# Side-chain substitutions in a minibinder against a histidine kinase

A histidine, set on a helical surface rich in leucine and isoleucine, was the most distinctive residue of the site. The target was a histidine kinase from Actinomycetota, possibly just one domain of it, and the starting design was a helical minibinder of 91 residues.

Target: MTQRERVKIAQELHDGIAQDLVGLSYSLDLLLAAPETPSVTRIELRTILFKVSALIESVRAEIFNLRAQELLSFEQSLRALLLELRSTVELKIAREDFAISAHIEEELLAISRELLRNSLKHSGASVIEISISKSENSMQYIYRDNGKGMNTPKSAGFGIRGIQERCSAINGALTTSSSSQGTNYSITLPS

Starting binder: MSEAEFIYEILEEIHEALVGWFESIQRSPNPKSPPSRAALRQIMKLAESNMKYLESLIRSTDDEEFKEKLRRLKEEVEELYREVKEFYERN

Predicted complex (target, then binder):
């Protein structure tokens, strides 16, 4: 099991535990609000509620740290690639704060690395933008460069096929558009 | 502290809170009241969730000493579940 997989499992457990703790806190609040609850029982319930509230804070703080760590790892890998290729391109990454499975993240990183290589090799881009966002029943990955488009069959043979295979592996729908103002890749995933 | 040890400590404290809550209901003059019965159902539901979280940790942990700690806590949570269920069905 990879370190990334361990972090994702921990994030999923922390989310489930946080939800359960909030539900427990709500149940305790209801009992404290009931006029028939005896005074001695109220003292016991308040002690438990205080402990539960502290646990909620601890779990939420840990979830925040794990997500911050995950974002830095994805971005760090892409910036390391730019250094390896001696590129001065401006890379902008905007990722909304939500859980992504380790498998999907690995494939999106691999796709991002391939798209970066293509943009640097073929498009003459000065700015590359990557965004990852969530909607109600799906998530969207958008890769945008501001270089000239590459709709030539010669270039598409290696890079595009590999990207399409990776999208299929995560049940993603890939769409592309290209113009003199840049190239966009959009991947829509069920979530 | 590892992430798995952090989760273990949280689940241990949740278990202790559920035990305390159950004991408070058992000492209550009104253990058959609708709020008390709803609380017992909630304790059982949370115990079930904790058993599932512990099983997931056991599967994802390589350290045999730590696995044994996880198994012991899971057994305690299972015992709580059985005791609460028996109390709930009797009342």
């Amino acid at each position: 099991m990879t370190q990334r997989e361990r972090v994702k499992i921990a994030q999923e457990l922390h989310d489930g535990i946080a939800q359960d703790l909030v539900g427990l806190s709500y149940s305790l609040d209801l009992l404290l609000a009931a006029p028939e609850t005896p005074s001695v029982t109220r003292i016991e319930l308040r002690t438990i509620l205080f402990k539960v509230s502290a646990l909620i804070e601890s779990v939420r703080a840990e979830i925040f740290n794990l997500r911050a760590q995950e974002l830095l790892s994805f971005e760090q890998s892409l910036r390391a690639l730019l250094l390896e290729l001696r590129s001065t391109v401006e890379l902008k990454i905007a990722r909304e704060d939500f859980a992504i499975s380790a498998h999907i993240e690995e494939e999106l990183l691999a796709i991002s690395r391939e798209l970066l290589r293509n943009s640097l090799k073929h498009s003459g881009a000065s700015v590359i933008e990557i965004s990852i966002s969530k909607s109600e029943n799906s998530m969207q990955y958008i890769y945008r460069d501001n270089g000239k488009g590459m709709n030539t069959p010669k270039s598409a043979g290696f890079g595009i096929r590999g990207i399409q295979e990776r999208c299929s592996a995560i049940n993603g729908a890939l769409t592309t558009s290209s113009s003199s103002q840049g190239t966009n890749y959009s991947i829509t995933l069920p979530s | 502290m590892s992430e798995a040890e952090f989760i273990y400590e949280i689940l241990e404290e949740i278990h202790e809170a559920l035990v305390g809550w159950f004991e408070s209901i058992q000492r209550s003059p009104n253990p058959k009241s609708p709020p008390s019965r709803a609380a017992l159902r909630q304790i059982m539901k949370l115990a079930e969730s904790n058993m599932k979280y512990l099983e997931s940790l056991i599967r994802s942990t390589d350290d045999e000493e730590f696995k044994e700690k996880l198994r012991r806590l899971k057994e305690e949570v299972e015992e709580l579940y059985r005791e609460v269920k028996e109390f709930y069905e009797r009342n």

Binding was never measured; all structures and effects described here were computed. Each variant was made from the best design so far, called the reference, and compared with it.

## L57Q + D62E

Binder L57, in helix 2, packed against target L13, while the binder's loop residue D62 formed a salt bridge with target R6. The predicted effect was strongly negative, and the starting design remained the reference. The variant could not be placed on the target reliably. Putting a polar amide against leucine was a plausible cause, although the substitutions were not separated.

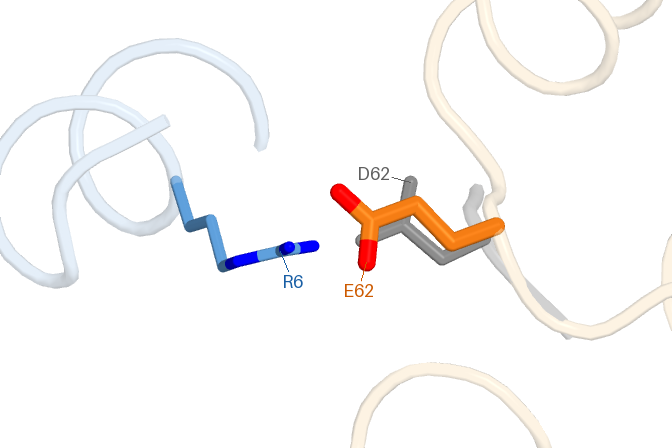
D62E near target R6, with the variant laid onto the earlier design's pose; the old side chain is gray, the new one orange and target residues blue. Only one of the repeated predictions is pictured each time, with dashes for its possible hydrogen bonds; some don't hold up in repeat predictions, and the text doesn't count them.

## E16D + S60V

In binder helix 1, E16 paired with target K51. In helix 2, S60 touched target M1 and made a backbone hydrogen bond to target R6. This variant outperformed in silico and became the reference. The shorter D16 had no stable partner, while V60 lost the hydrogen bond but packed against target M1 and I9. The added nonpolar contact may have outweighed the lost polar ones.

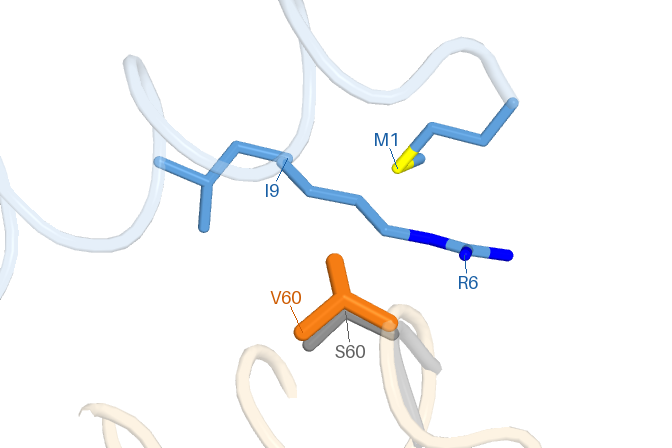
S60V beside target M1, R6 and I9.

## E3F

Binder E3, at the start of helix 1, lay against target H14 and L66. Phenylalanine was disfavored by the calculation and dropped. It touched target A10 instead, and binder I7 shifted from target L13 toward I17. The bulky ring may have disturbed how this end of the helix sat.

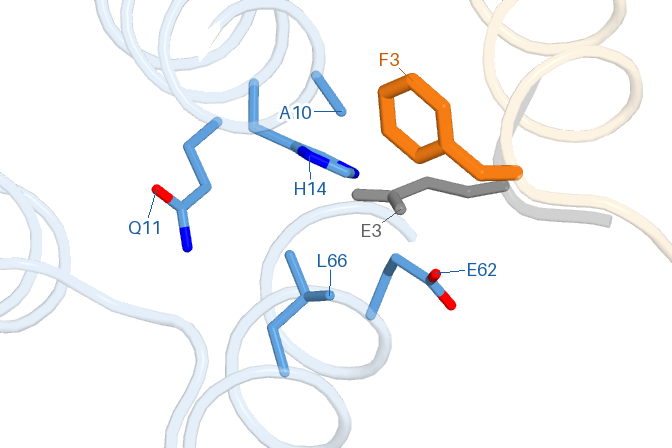
E3F with target A10, Q11, H14, E62 and L66.

## W21F

Binder W21, in helix 1, rested on target L24, L28 and L31. The substitution gave a predicted gain and was carried forward. F21 kept those partners and added target S27 and L45, while binder L18 and Q42 reached target L24 and S27, respectively. The smaller ring probably fitted this leucine-rich patch more closely, though binder F6 and V60 each lost some packing.

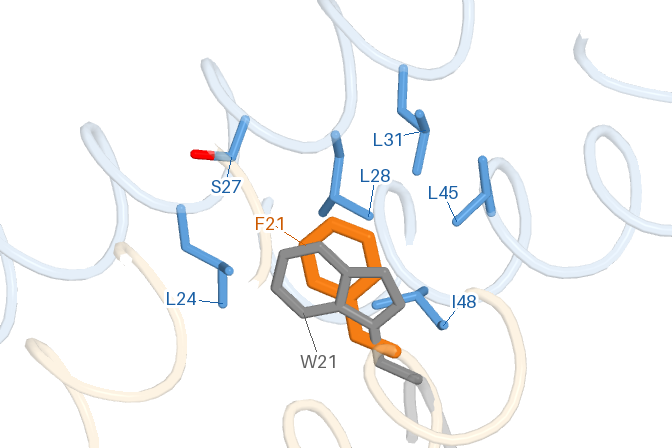
W21F among target L24, S27, L28, L31, L45 and I48.

## S49T + D62E

Binder S49, in helix 2, hydrogen-bonded to target D20, and binder D62 paired with target R6. The ranking hardly moved, so the reference stood. T49 kept the hydrogen bond and added packing on target G16 and I17, whereas E62 found no lasting contact. That D62E was tolerated here pointed to L57Q as the likelier cause of the first variant's loss.

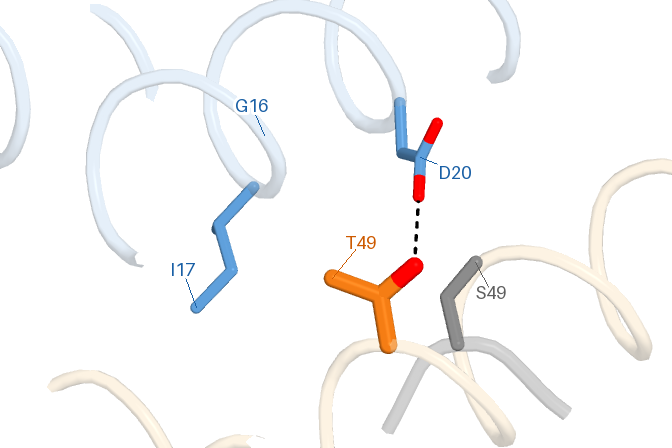
S49T near target G16, I17 and D20.

## E3P + I10H

In this reference, binder E3 touched target A10 and L66, and binder I10, further along helix 1, packed on target V59. The pair ranked better and was adopted. P3 retained the L66 contact. H10 still touched V59 and now hydrogen-bonded to target H14 and S58. An imidazole can both pack and satisfy polar neighbors, and proline often suits a helix's first turn, so either could have contributed.

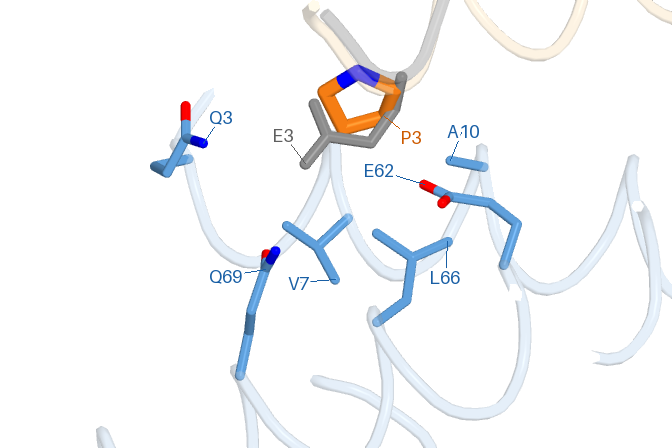
E3P with target Q3, V7, A10, E62, L66 and Q69.

## F6L

Binder F6, in helix 1, leaned on target E62. The predicted effect was neutral, and phenylalanine stayed. Leucine made the same contact, suggesting that aromatic character mattered little here.

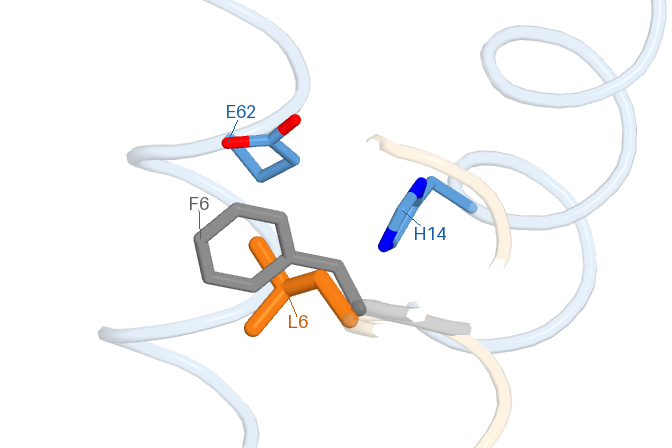
F6L near target H14 and E62.

## A17M + P29D

Binder A17, in helix 1, only grazed target I48 and V52, and binder P29, in the following loop, packed on target P38. A large predicted loss followed, and both were discarded. M17 reached target K51, V52 and L55, and D29 still touched P38. However, binder H10 lost packing on target S58, binder F21 on S27 and binder I25 on L31. Methionine may have wedged the helices apart, or losing proline may have loosened the loop.

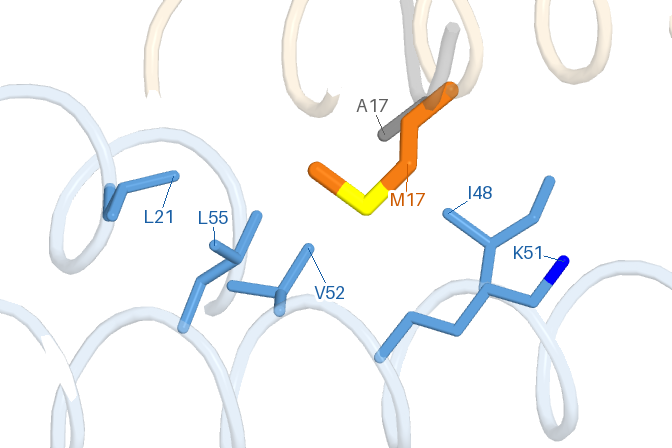
A17M with target L21, I48, K51, V52 and L55.

## I7Q

Binder I7, in helix 1, nestled against target A10, L13 and H14. Glutamine underperformed badly in silico and was not kept. No trustworthy bound arrangement emerged. This substitution stood alone, so position 7 appeared to be a hydrophobic anchor where an amide was costly to bury.

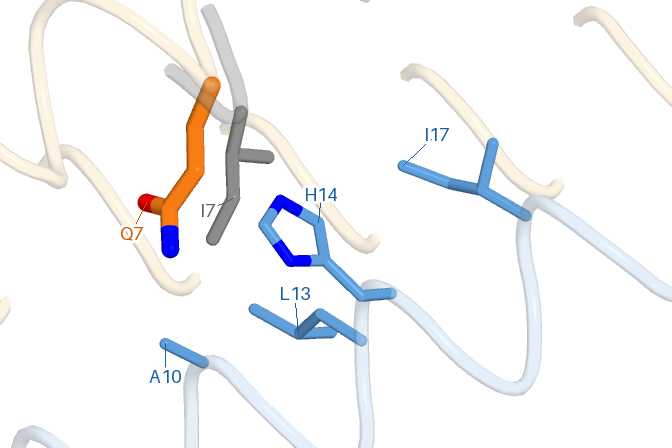
I7Q near target A10, L13, H14 and I17.

## A4L + S24V

Binder A4 had no consistent target partner, while binder S24, late in helix 1, hydrogen-bonded to target E44. The calculation favored this variant, which became the reference. L4 packed on target R6, and V24 on target E44 and L45. Binder H10 also gained packing on target H14, and binder V60 regained target I9. Both new side chains probably helped cover the hydrocarbon portions of charged residues, but their shares of the gain were unresolved.

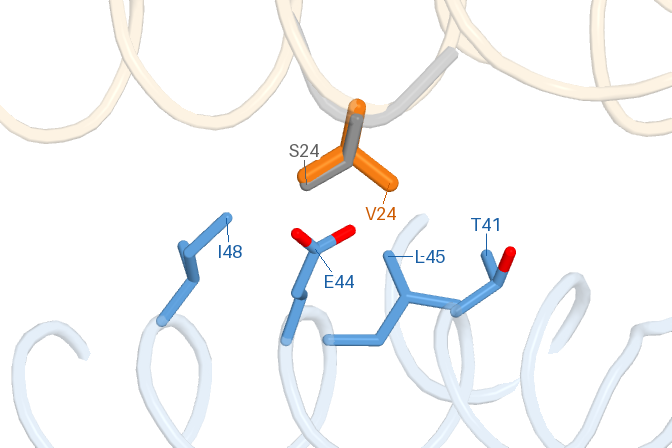
S24V beside target T41, E44, L45 and I48.

## I7W + V24I

Binder I7 contacted target A10, L13, H14 and I17, and binder V24 contacted target E44 and L45. The variant ranked far worse, leaving the reference in place. I24 kept valine's partners, while W7 exchanged L13 for target V59. Binder H10 lost its hold on target H14 and V59, suggesting that the indole had crowded it out.

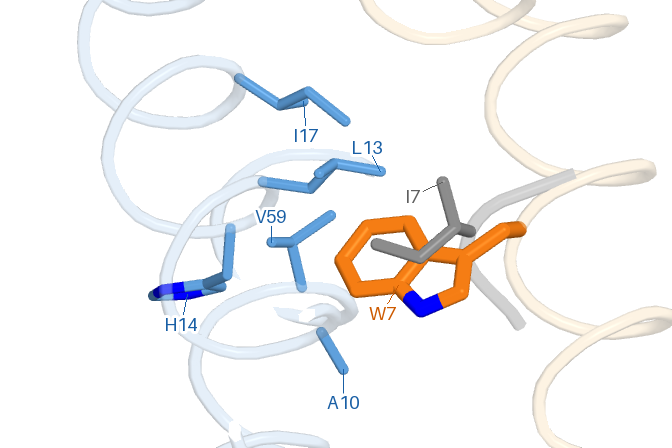
I7W among target A10, L13, H14, I17 and V59.

## P3E + F21L

Binder P3 touched target L66, and binder F21 spanned target L24, S27, L28, L31 and L45. The calculation showed no clear preference, and the reference was retained. L21 held only L28, but E3 kept L66, added target V7 and formed a salt bridge with target R6. A gain at one end of the helix may have offset a loss at the other.

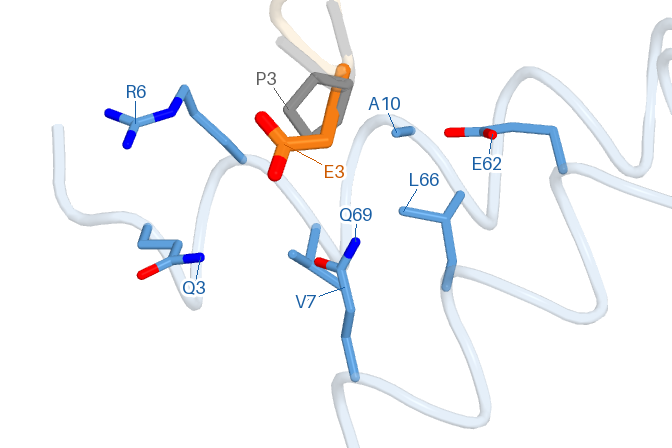
P3E with target Q3, R6, V7, A10, E62, L66 and Q69.

## I7W + V60Y

Binder I7 sat on target A10, L13, H14 and I17, and binder V60 on target M1 and I9. The predicted effect was negative, so neither was kept. W7 moved off A10 and H14 toward target I9 and V59. Y60 packed on target K8 and I9 and hydrogen-bonded to target E12. Binder H10 again lost target H14, strengthening the inference that tryptophan was too large for position 7.

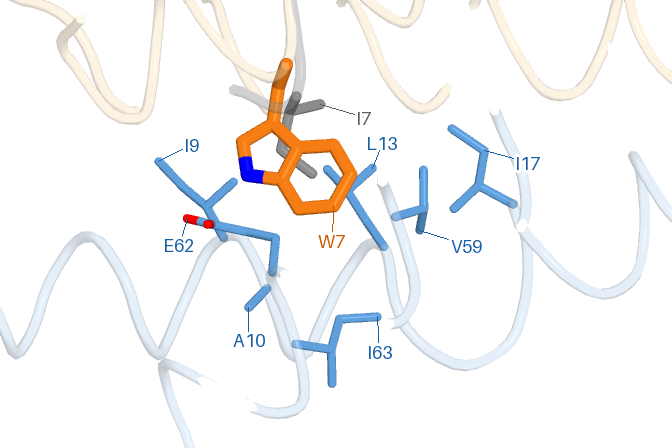
I7W with target I9, A10, L13, I17, V59, E62 and I63.

## V24H + Q42S

Binder V24 packed on target E44 and L45, and binder Q42, in helix 2, on target G23 and S27. This pair underperformed in silico and was set aside. H24 kept valine's partners, added target T41 and hydrogen-bonded to E44, while S42 made only a hydrogen bond to S27. The new bonds may not have repaid the lost glutamine packing or the burial of polar groups.

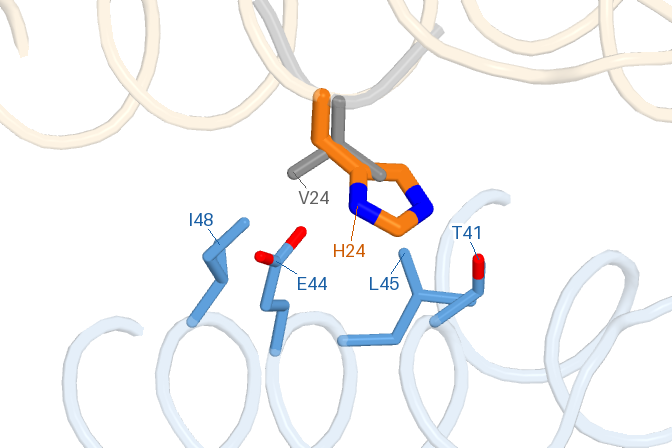
V24H beside target T41, E44, L45 and I48.

## S36A + S49T

In binder helix 2, S36 brushed target L31, and S49 by now only skimmed target D20. Neither a gain nor a loss was predicted, and the reference was unchanged. Both contacts stayed marginal, which may explain the indifference, although binder Y53 lost its hydrogen bond to the backbone of target G16.

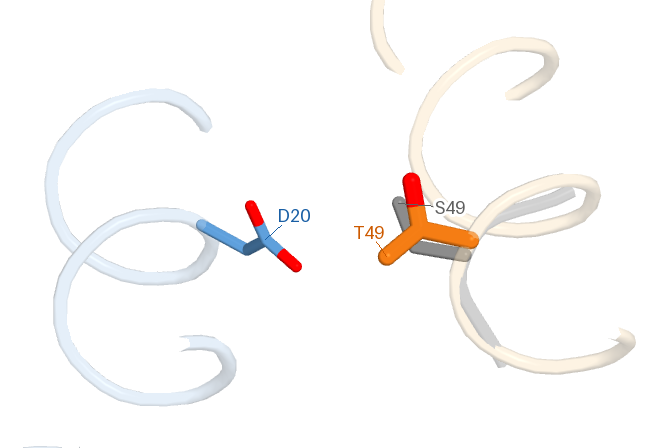
S49T near target D20.

## H10Q + V24N

Binder H10 hydrogen-bonded to target H14 and S58 and packed on both, as well as on V59. Binder V24 lay against target E44 and L45. The variant was heavily disfavored by the calculation and rejected. Q10 kept only the H14 hydrogen bond. N24 still touched L45 and hydrogen-bonded to E44 and the backbone of target T41. The amides apparently could not replace the lost packing, though neither was tested alone.

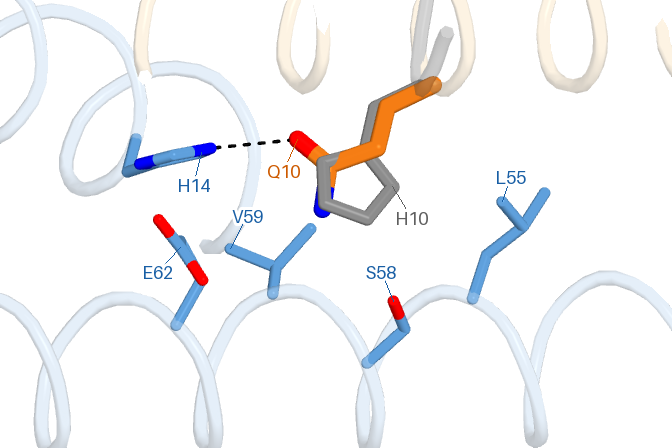
H10Q with target H14, L55, S58, V59 and E62.

## The final design

The best design carried E3P + A4L + I10H + E16D + W21F + S24V + S60V. It ranked far better than the start, and its interface was predicted with confidence.

Final binder: MSPLEFIYEHLEEIHDALVGFFEVIQRSPNPKSPPSRAALRQIMKLAESNMKYLESLIRVTDDEEFKEKLRRLKEEVEELYREVKEFYERN

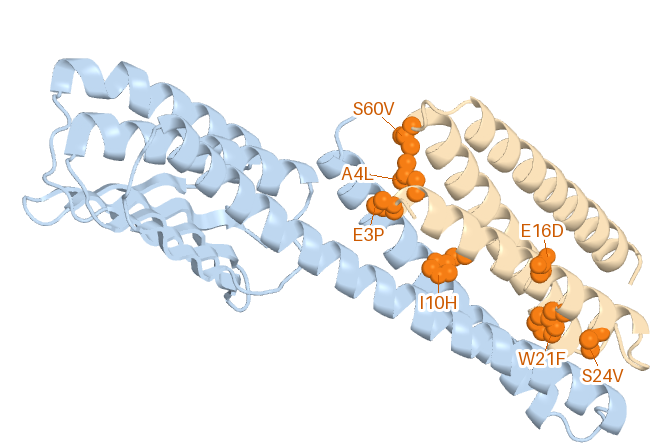
The final complex, with the target pale blue, the binder pale orange and side chains that differ from the start as orange spheres.

## What the predictions favored for this target

The predictions favored close-fitting, mostly nonpolar side chains along binder helix 1. Position 7 was best served by isoleucine against target A10, L13, H14 and I17. At position 21, phenylalanine suited the target's leucine patch better than tryptophan, and leucine was tolerated alongside P3E. The preferred designs also had histidine at 10, bonding to target H14 and S58, and valine at 24 and 60, although each arrived with another substitution.

On binder helix 2, L57 covered target L13, and Q42 packed on target G23 and S27. Binder L46 and Y53 flanked target D20, and binder R27 paired with target E44, but these three were never varied. Binder positions 6, 36 and 49 accepted conservative changes, and the salt bridges from 16 and 62 appeared dispensable.

The calculations argued against glutamine or tryptophan at binder position 7 and phenylalanine at 3. Paired substitutions also cast doubt on glutamine at 10 or 57, polar residues at 24, and A17M + P29D. Extra contacts or hydrogen bonds brought no predicted gain when they came at the cost of the packing around them.